The starting design was a 123-residue nanobody directed at a NIPSNAP family protein from Nocardia. All structures and outcomes here were computed, and none was confirmed by experiment.

Target sequence: MITCVVEYVIDARKIDAFERFASRWMELVERHGGTHHGYFLPAEGASDKALALFSFSSLAAYEEYRTHFGTDPDFVDADRIRDESGCVLRYERTFMRPLLPGGSR

Starting nanobody: QVQLQESGGGLVQAGGSLRLTCALSERTANGYKLGWFRQPPGKEREFVASLYPLISSAHYTDSVKGRFTISRDNAENTLYLQMNSLKTEDTAVYYCAARTIDPDSPRGPFDYWGQGTQVTVSS

Folding the sequences together gives this model.
Amino acid sequence: MITCVVEYVIDARKIDAFERFASRWMELVERHGGTHHGYFLPAEGASDKALALFSFSSLAAYEEYRTHFGTDPDFVDADRIRDESGCVLRYERTFMRPLLPGGSR
Amino acid sequence: QVQLQESGGGLVQAGGSLRLTCALSERTANGYKLGWFRQPPGKEREFVASLYPLISSAHYTDSVKGRFTISRDNAENTLYLQMNSLKTEDTAVYYCAARTIDPDSPRGPFDYWGQGTQVTVSS
């Protein structure tokens, strides 16, 4: 199992658009064989940082999920929210091996 | 790395038309989400239009809807913006942009930008 960690820098003035994007994206990840662990939004401290974590069984499963980005209309619709609002200024993606409570099942 | 180069800008009277062209250096544009942005004088860069090439899904900001058309030529790896019924408020530097369709790209929503082409609409 591999976890994709996405660190966002967002435009805090556009947090509502970011939340709409994130809500749609969580459903799409689940539909395409991933497990989404949630988006984590600013609360205390930096106003412009957000985090998302989702997992796939392998990098190969992640690569298959990626093939739908340009062709699944629901992905396109969700991605349009992000780009047209400008709510995401940049992001970084890191793949990590999860070590979770309740262990390695 | 993809490089982008805009052309087709210029001076036009209100009500006129222009077609902007964006050449992409990479042959396979299907792996990229494509877009046009503009920066009016003294203002921040703003979204104009986007295209997902594989499904020909296009979207436009409200102020240009019905007047502008985004399209591309798969064979020539070229993106277009047809601008009709131009208004003085359309005056801006226009930029084409590209991003891998993978929205988890490490750089941002659009990773590659052209240098811009000036469009000036006179009354």
């Amino acid at each position: 199992m591999i976890t994709c960690v996405v660190e966002y820098v967002i435009d805090a003035r556009k947090i509502d658009a970011f939340e709409r994007f994130a809500s749609r994206w969580m459903e799409l990840v689940e539909r395409h064989g991933g497990t989404h662990h949630g988006y984590f939004l600013p609360a205390e401290g930096a106003s412009d940082k957000a985090l998302a974590l989702f997992s796939f069984s392998s990098l190969a499963a992640y690569e298959e999920y990626r093939t739908h980005f340009g062709t699944d209309p629901d992905f396109v619709d969700a991605d349009r929210i992000r780009d047209e609002s400008g709510c995401v200024l940049r992001y970084e993606r890191t793949f990590m091996r999860p070590l979770l409570p309740g262990g390695s099942r | 790395q993809v490089q982008l180069q805009e052309s087709g800008g210029g001076l036009v009277q209100a009500g006129g038309s222009l077609r902007l062209t964006c050449a992409l250096s990479e042959r396979t544009a299907n792996g990229y989400k494509l877009g046009w942005f503009r920066q009016p004088p003294g203002k921040e860069r703003e979204f104009v239009a986007s295209l997902y090439p594989l499904i020909s899904s296009a979207h436009y900001t409200d102020s240009v809807k019905g007047r502008f058309t985004i399209s591309r030529d798969n064979a020539e790896n070229t993106l277009y913006l047809q601008m009709n019924s131009l208004k003085t408020e359309d005056t801006a530097v226009y930029y084409c942009a590209a991003r891998t369709i993978d929205p988890d790209s490490p750089r941002g929503p659009f990773d590659y930008w052209g240098q811009g082409t000036q469009v000036t609409v006179s009354s």

Residues are numbered sequentially along each chain, not by an antibody scheme. The nanobody sat across a site made of helices, strands and loops. Its Lys33 (CDR1) and Arg99 (CDR3) formed salt bridges with the target's helical Asp79 and Asp83, while its CDR2 covered the target's Gly70, Thr71 and Val76. Within CDR3, Asp102 paired with the target's Arg66 and Arg93, and Pro103 rested against the target's Trp25 and Phe69 as the loop ran alongside the strand carrying Tyr91.

## Round 1: position 106

The Pro106Ser swap in CDR3 greatly enhanced predicted affinity. Proline had only grazed the target's Tyr91, whereas serine lay against it and made a backbone-to-backbone hydrogen bond. Serine has the backbone NH that proline lacks and is less constrained, which may have helped the loop meet the strand. Elsewhere, the binder's Tyr52 gained a hydrogen bond to the target's Asp83, and its Arg99 lost its salt bridges. This became the best design so far.

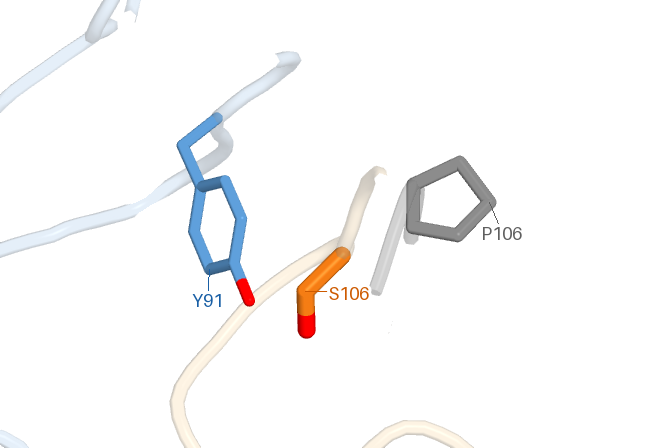
Pro106Ser beside the target's Tyr91, with the old binder laid onto the new pose, the old side chain gray, the new one orange and target residues blue. These views use one predicted model apiece and draw its polar contacts as dashes; the text counts only contacts that most of the models share.

## Round 2: position 107

After Arg107Ser in CDR3, the binder was predicted to hold on far more loosely than the best design so far. Arginine had leaned against the target's Arg90 despite their like charges. The serine variant could not be placed reliably, so the cause was unclear, though the long side chain's contact may have outweighed the repulsion.

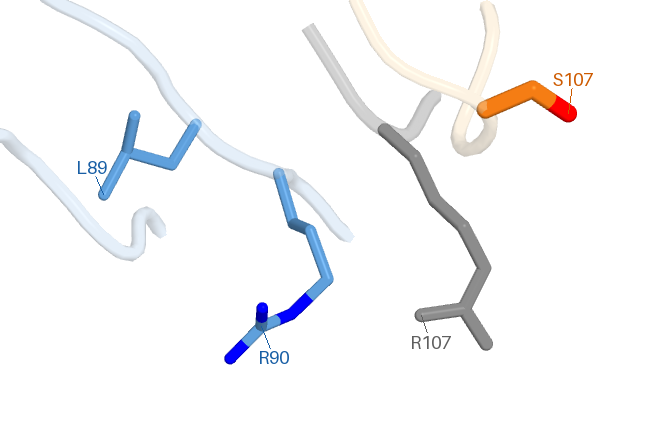
Arg107Ser near the target's Leu89 and Arg90.

## Round 3: positions 101 and 102

With Ile101Phe + Asp102Ser in CDR3, modelled binding was much worse. Phenylalanine kept isoleucine's contacts with the target's Phe69 and Gly70, but serine gave up the salt bridges to the target's Arg66 and Arg93, and the pose shifted. The lost charge was a plausible cause, though this round could not separate the swaps.

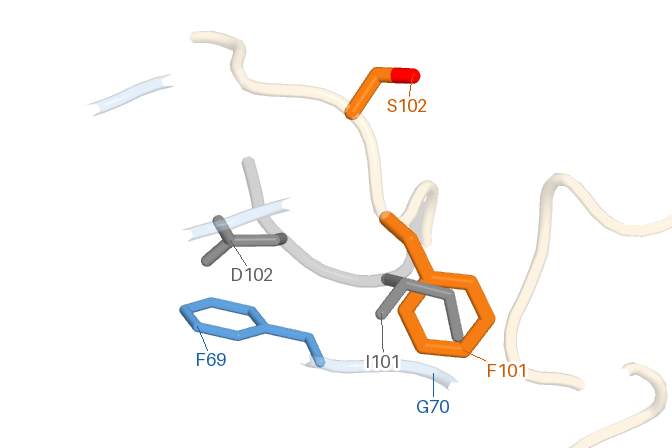
Ile101Phe + Asp102Ser by the target's Phe69 and Gly70, with the old binder laid onto the new pose.

## Round 4: positions 102 and 107

The computed effect of Asp102Ser + Arg107Ser was strongly unfavorable. The binder's Ser102 touched the target's Arg66 without a charge to pair with it, and its Ser107 found no lasting partner. The binder's Arg99 regained its salt bridges to the target's Asp79 and Asp83, which evidently did not compensate.

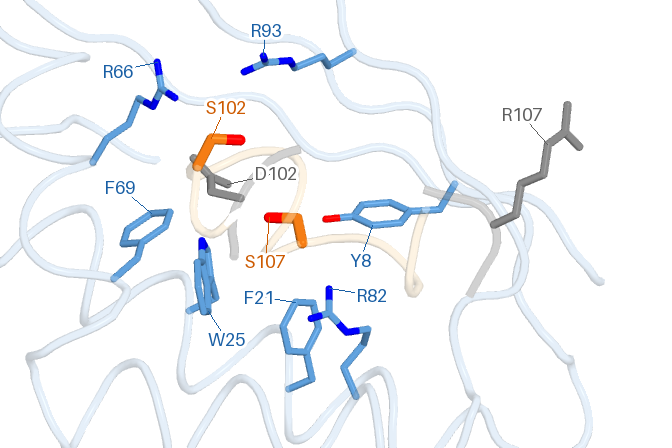
Asp102Ser + Arg107Ser, with target residues including Arg66, Phe69, Arg82 and Arg93.

## Round 5: positions 102 and 107

Asp102Asn + Arg107Asn sharply reduced predicted affinity. The binder's Asn102, close to aspartate in shape, kept the backbone hydrogen bonds to the target's Arg66 and Arg93 but could form no salt bridge. Its Asn107 only brushed the target's Leu89 and Arg90. Neutral polar groups seemed poor substitutes at one or both positions.

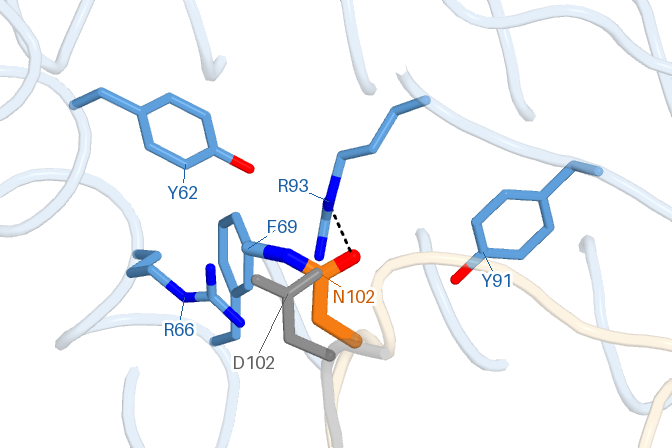
Asp102Asn among the target's Tyr62, Arg66, Phe69, Tyr91 and Arg93.

## Round 6: positions 54 and 106

Leu54Gly + Ser106Pro left the binder with a far looser predicted grip, and its placement was uncertain. The CDR2 swap removed the side chain that had rested on the target's Thr71. The CDR3 swap undid round 1, which probably explained at least part of the loss.

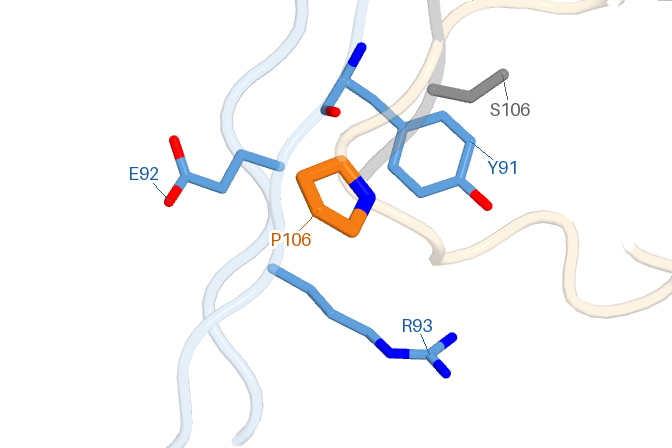
Ser106Pro beside the target's Tyr91, Glu92 and Arg93, with the variant laid onto the earlier design's pose.

## Round 7: position 109

With Pro109Val in CDR3, the binder was expected to bind much less well. Proline had sat against the target's Asp83, while valine made only a glancing contact with the target's Val88. The binder's Phe47 and Tyr52 also lost touch with that aspartate, suggesting that the rigid proline had helped seat the surrounding surface.

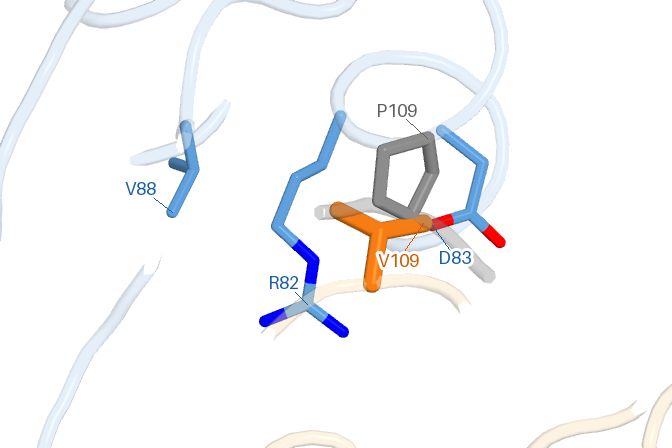
Pro109Val near the target's Arg82, Asp83 and Val88.

## Round 8: position 52

Tyr52Trp in CDR2 was computed to be highly unfavorable for binding. Tryptophan still covered the target's Val76 and Asp79 and reached Gly70, but it lost tyrosine's hydrogen bonds to the target's Asp79 and Asp83. This acidic patch seemed to need a well-placed hydroxyl more than a larger ring.

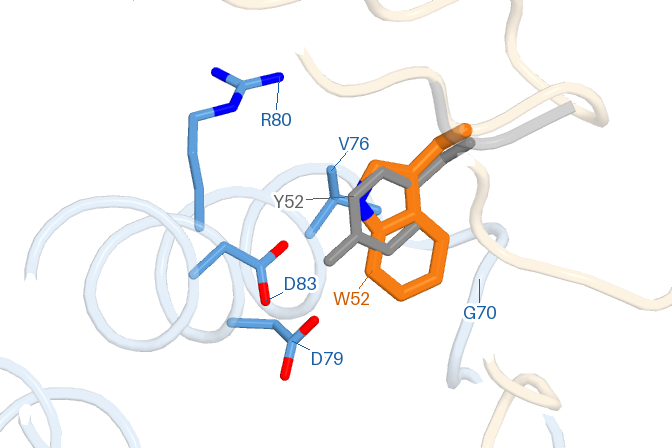
Tyr52Trp by the target's Gly70, Val76, Asp79, Arg80 and Asp83.

## Round 9: positions 55 and 109

Ile55Thr + Pro109Met cut predicted affinity severely and gave no trustworthy structure. In CDR2, Ile55 had made nonpolar contact with the target's Thr71, Pro73 and Val76, which a smaller, more polar threonine might cover less well. Methionine removed the same proline as round 7, so either swap could have been responsible.

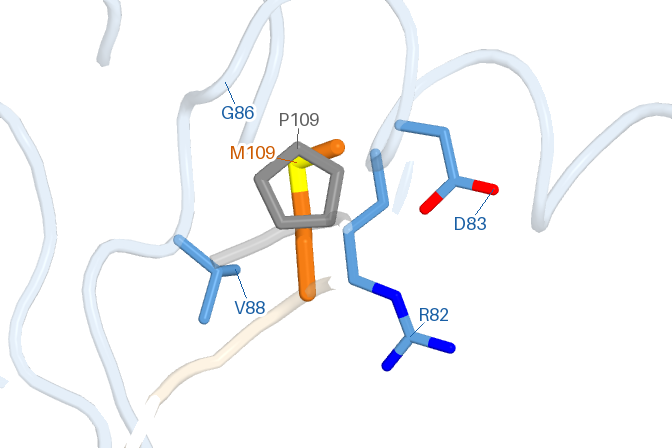
Pro109Met near the target's Arg82, Asp83, Gly86 and Val88.

## Round 10: position 101

After Ile101Phe alone, the modelled hold on the target was far weaker than that of the best design so far. Both side chains lay against the target's Phe69 and Gly70, and the binder's Arg99 even regained a salt bridge to the target's Asp79. The contacts did not explain the loss.

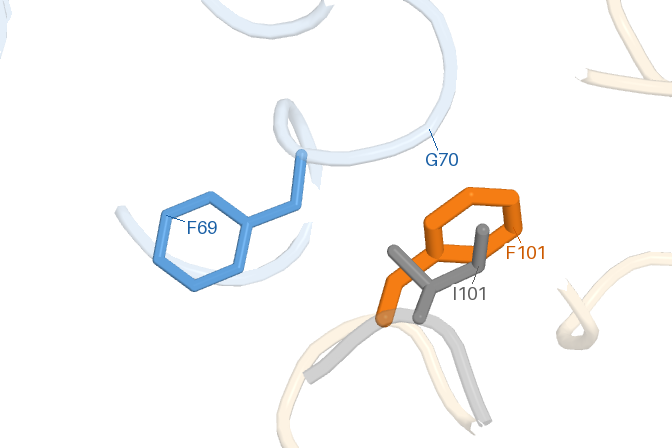
Ile101Phe against the target's Phe69 and Gly70.

## Round 11: position 54

With Leu54Ser in CDR2, predicted binding was much poorer. Leucine's contact with the target's Thr71 gave way to a hydrogen bond from serine to the backbone of the target's Gly70. In this setting, the polar bond may not have repaid the lost nonpolar contact, though the contacts offered no firm explanation.

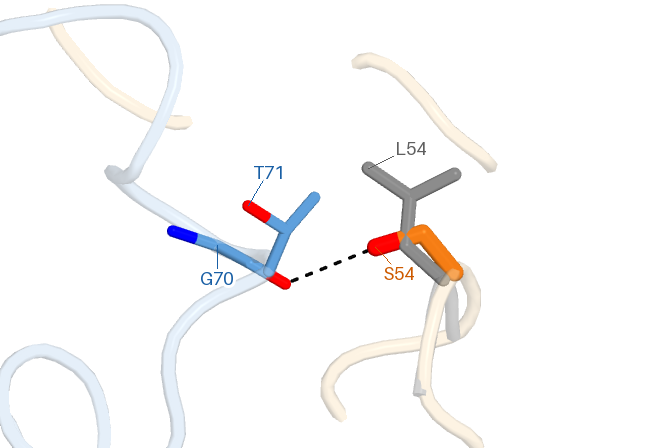
Leu54Ser beside the target's Gly70 and Thr71.

## Round 12: positions 33 and 105

The predicted effect of Lys33Arg + Ser105Tyr was a large loss. In CDR1, lysine had bridged both Asp79 and Asp83 of the target, whereas arginine paired only with Asp83. In CDR3, serine had touched the target's Glu92, but the bulky tyrosine settled on nothing. The pose shifted, and neither swap could be singled out.

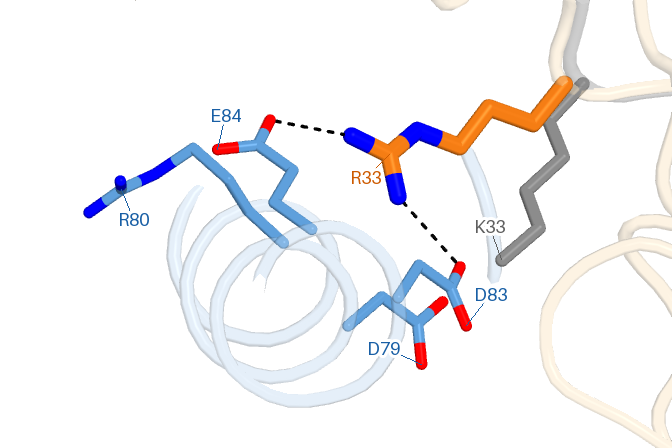
Lys33Arg near the target's Asp79, Arg80, Asp83 and Glu84.

## Round 13: position 102

Asp102Ser on its own greatly reduced predicted affinity. Serine retained the backbone hydrogen bonds to the target's Arg66 and Arg93 and the contact with its Phe69, but not the salt bridges. This was the clearest evidence that the arginine pair favored a negative charge, consistent with rounds 3 to 5.

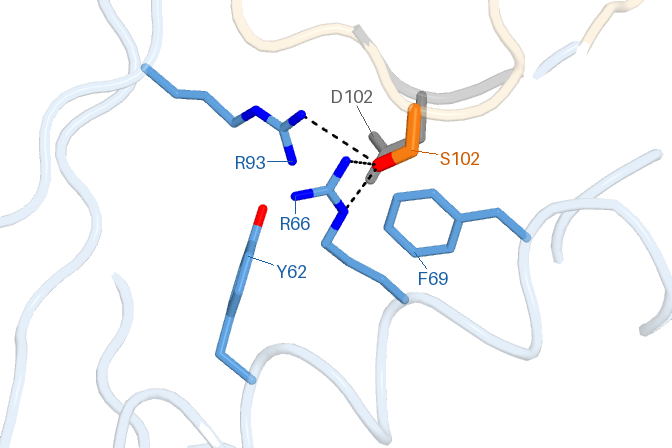
Asp102Ser among the target's Tyr62, Arg66, Phe69 and Arg93.

## Round 14: positions 52 and 106

After Tyr52Gly + Ser106Ala, the binder was predicted to hold on far less tightly, with no dependable placement. Glycine removed the ring and hydroxyl that had engaged the target's Val76, Asp79 and Asp83. Alanine could in principle still make the backbone bond to the target's Tyr91, so the tyrosine's removal was the likelier cause, though unproven.

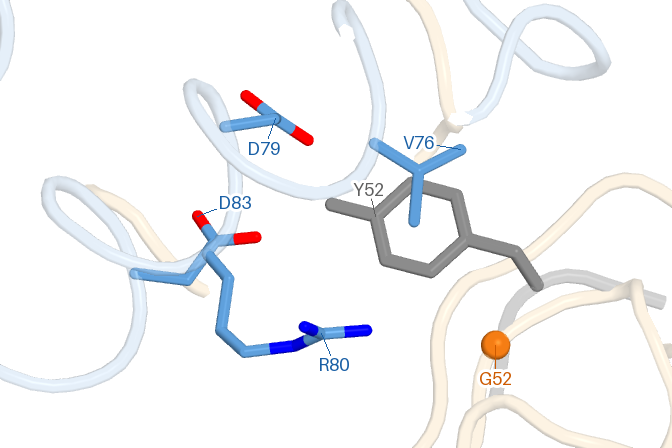
Tyr52Gly near the target's Val76, Asp79, Arg80 and Asp83.

## Round 15: positions 54 and 110

With Leu54Arg + Phe110Tyr, the binder was expected to bind worse, though by less than in the preceding rounds. Arginine preserved leucine's contact with the target's Thr71. In CDR3, Tyr110 did not keep phenylalanine's contact with the target's Asp83, and the binder's Phe47 and Tyr52 lost theirs too. That disruption may have mattered, but the swaps were not tested separately.

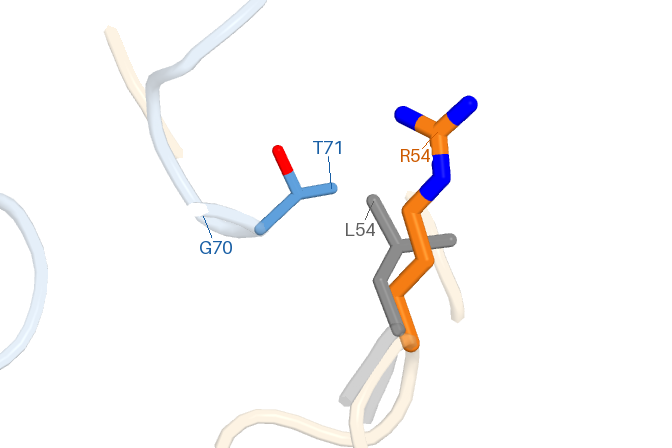
Leu54Arg beside the target's Gly70 and Thr71.

## Round 16: positions 105 and 107

Ser105Thr + Arg107Ile in CDR3 was computed to be very unfavorable and yielded no reliable complex. The original residues had touched the target's Glu92 and Arg90, respectively. The branched replacements may have fitted poorly along that strand, and every variant lacking the binder's Arg107 had now fared badly.

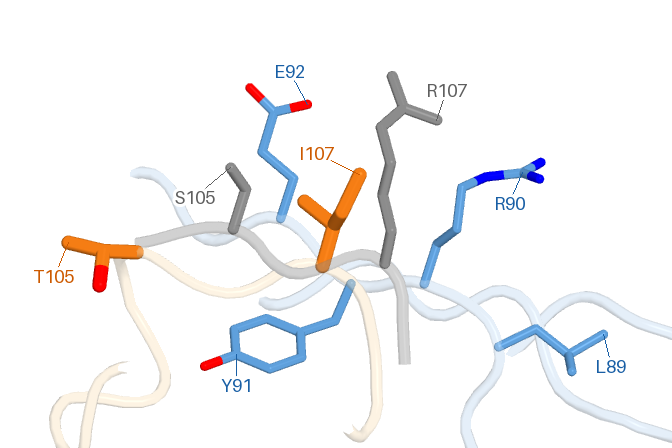
Ser105Thr + Arg107Ile along the target's Leu89 to Glu92, with the variant laid onto the earlier design's pose.

## Round 17: positions 54 and 108

Leu54Ser + Gly108Tyr enhanced predicted affinity, and both swaps were kept. The binder's Ser54 again bonded to the backbone of the target's Gly70. In CDR3, Gly108 had made a backbone bond with the target's Leu89, whereas tyrosine lay against the target's Arg90 and made a backbone hydrogen bond with Tyr91. Aromatic rings often sit well on arginine. Since Leu54Ser alone had fared badly, Gly108Tyr appeared to supply the gain, although it was never tried with leucine retained.

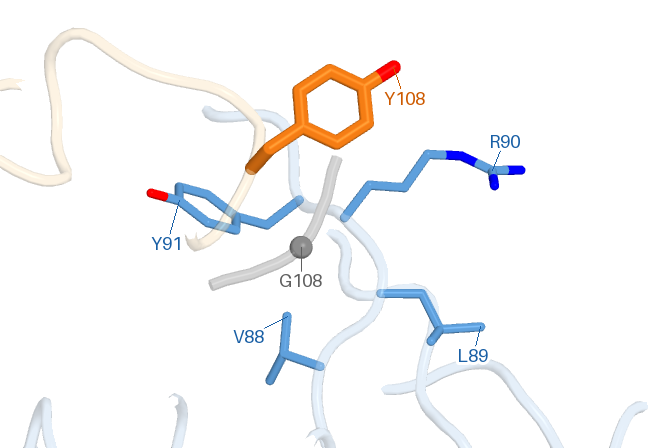
Gly108Tyr beside the target's Val88, Leu89, Arg90 and Tyr91.

## The resulting design

The best design overall carried Leu54Ser + Pro106Ser + Gly108Tyr. It had a confidently modelled interface and was predicted to bind far better than the start.

Final nanobody: QVQLQESGGGLVQAGGSLRLTCALSERTANGYKLGWFRQPPGKEREFVASLYPSISSAHYTDSVKGRFTISRDNAENTLYLQMNSLKTEDTAVYYCAARTIDPDSSRYPFDYWGQGTQVTVSS

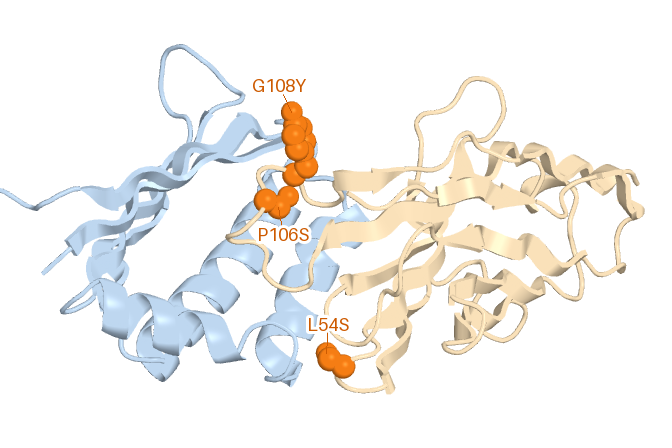
The whole final complex, with the target pale blue, the binder pale orange and the side chains that differ from the start as orange spheres.

## What this target wants

The predictions favored a CDR3 that followed the target's strand around Tyr91, with serine rather than proline at binder position 106 and, at least alongside Ser54, tyrosine at 108 against the target's Arg90. They also favored keeping the binder's Arg107, which ended up with a backbone bond to the target's Tyr91 and a salt bridge to its Glu92.

The target's Arg66 and Arg93 favored acidic partners, supplied in the final design by the binder's Asp102 and Asp104. The target's Asp79 and Asp83 were well served by the charge of the binder's Lys33 and the hydroxyl of its Tyr52, with its Phe47 and Phe110 close against the latter aspartate. Nonpolar contact came from the binder's Ile55 on the target's Thr71 and Val76, and from its Pro103 on the target's Trp25 and Phe69.

The predictions argued against neutralizing the binder's Asp102, enlarging Tyr52 or Ile101, replacing Arg107 or Pro109, and making Leu54Ser alone. An added salt bridge was no guarantee of progress, since the one between the binder's Arg99 and the target's Asp79 appeared in many losing variants as well as in the best design.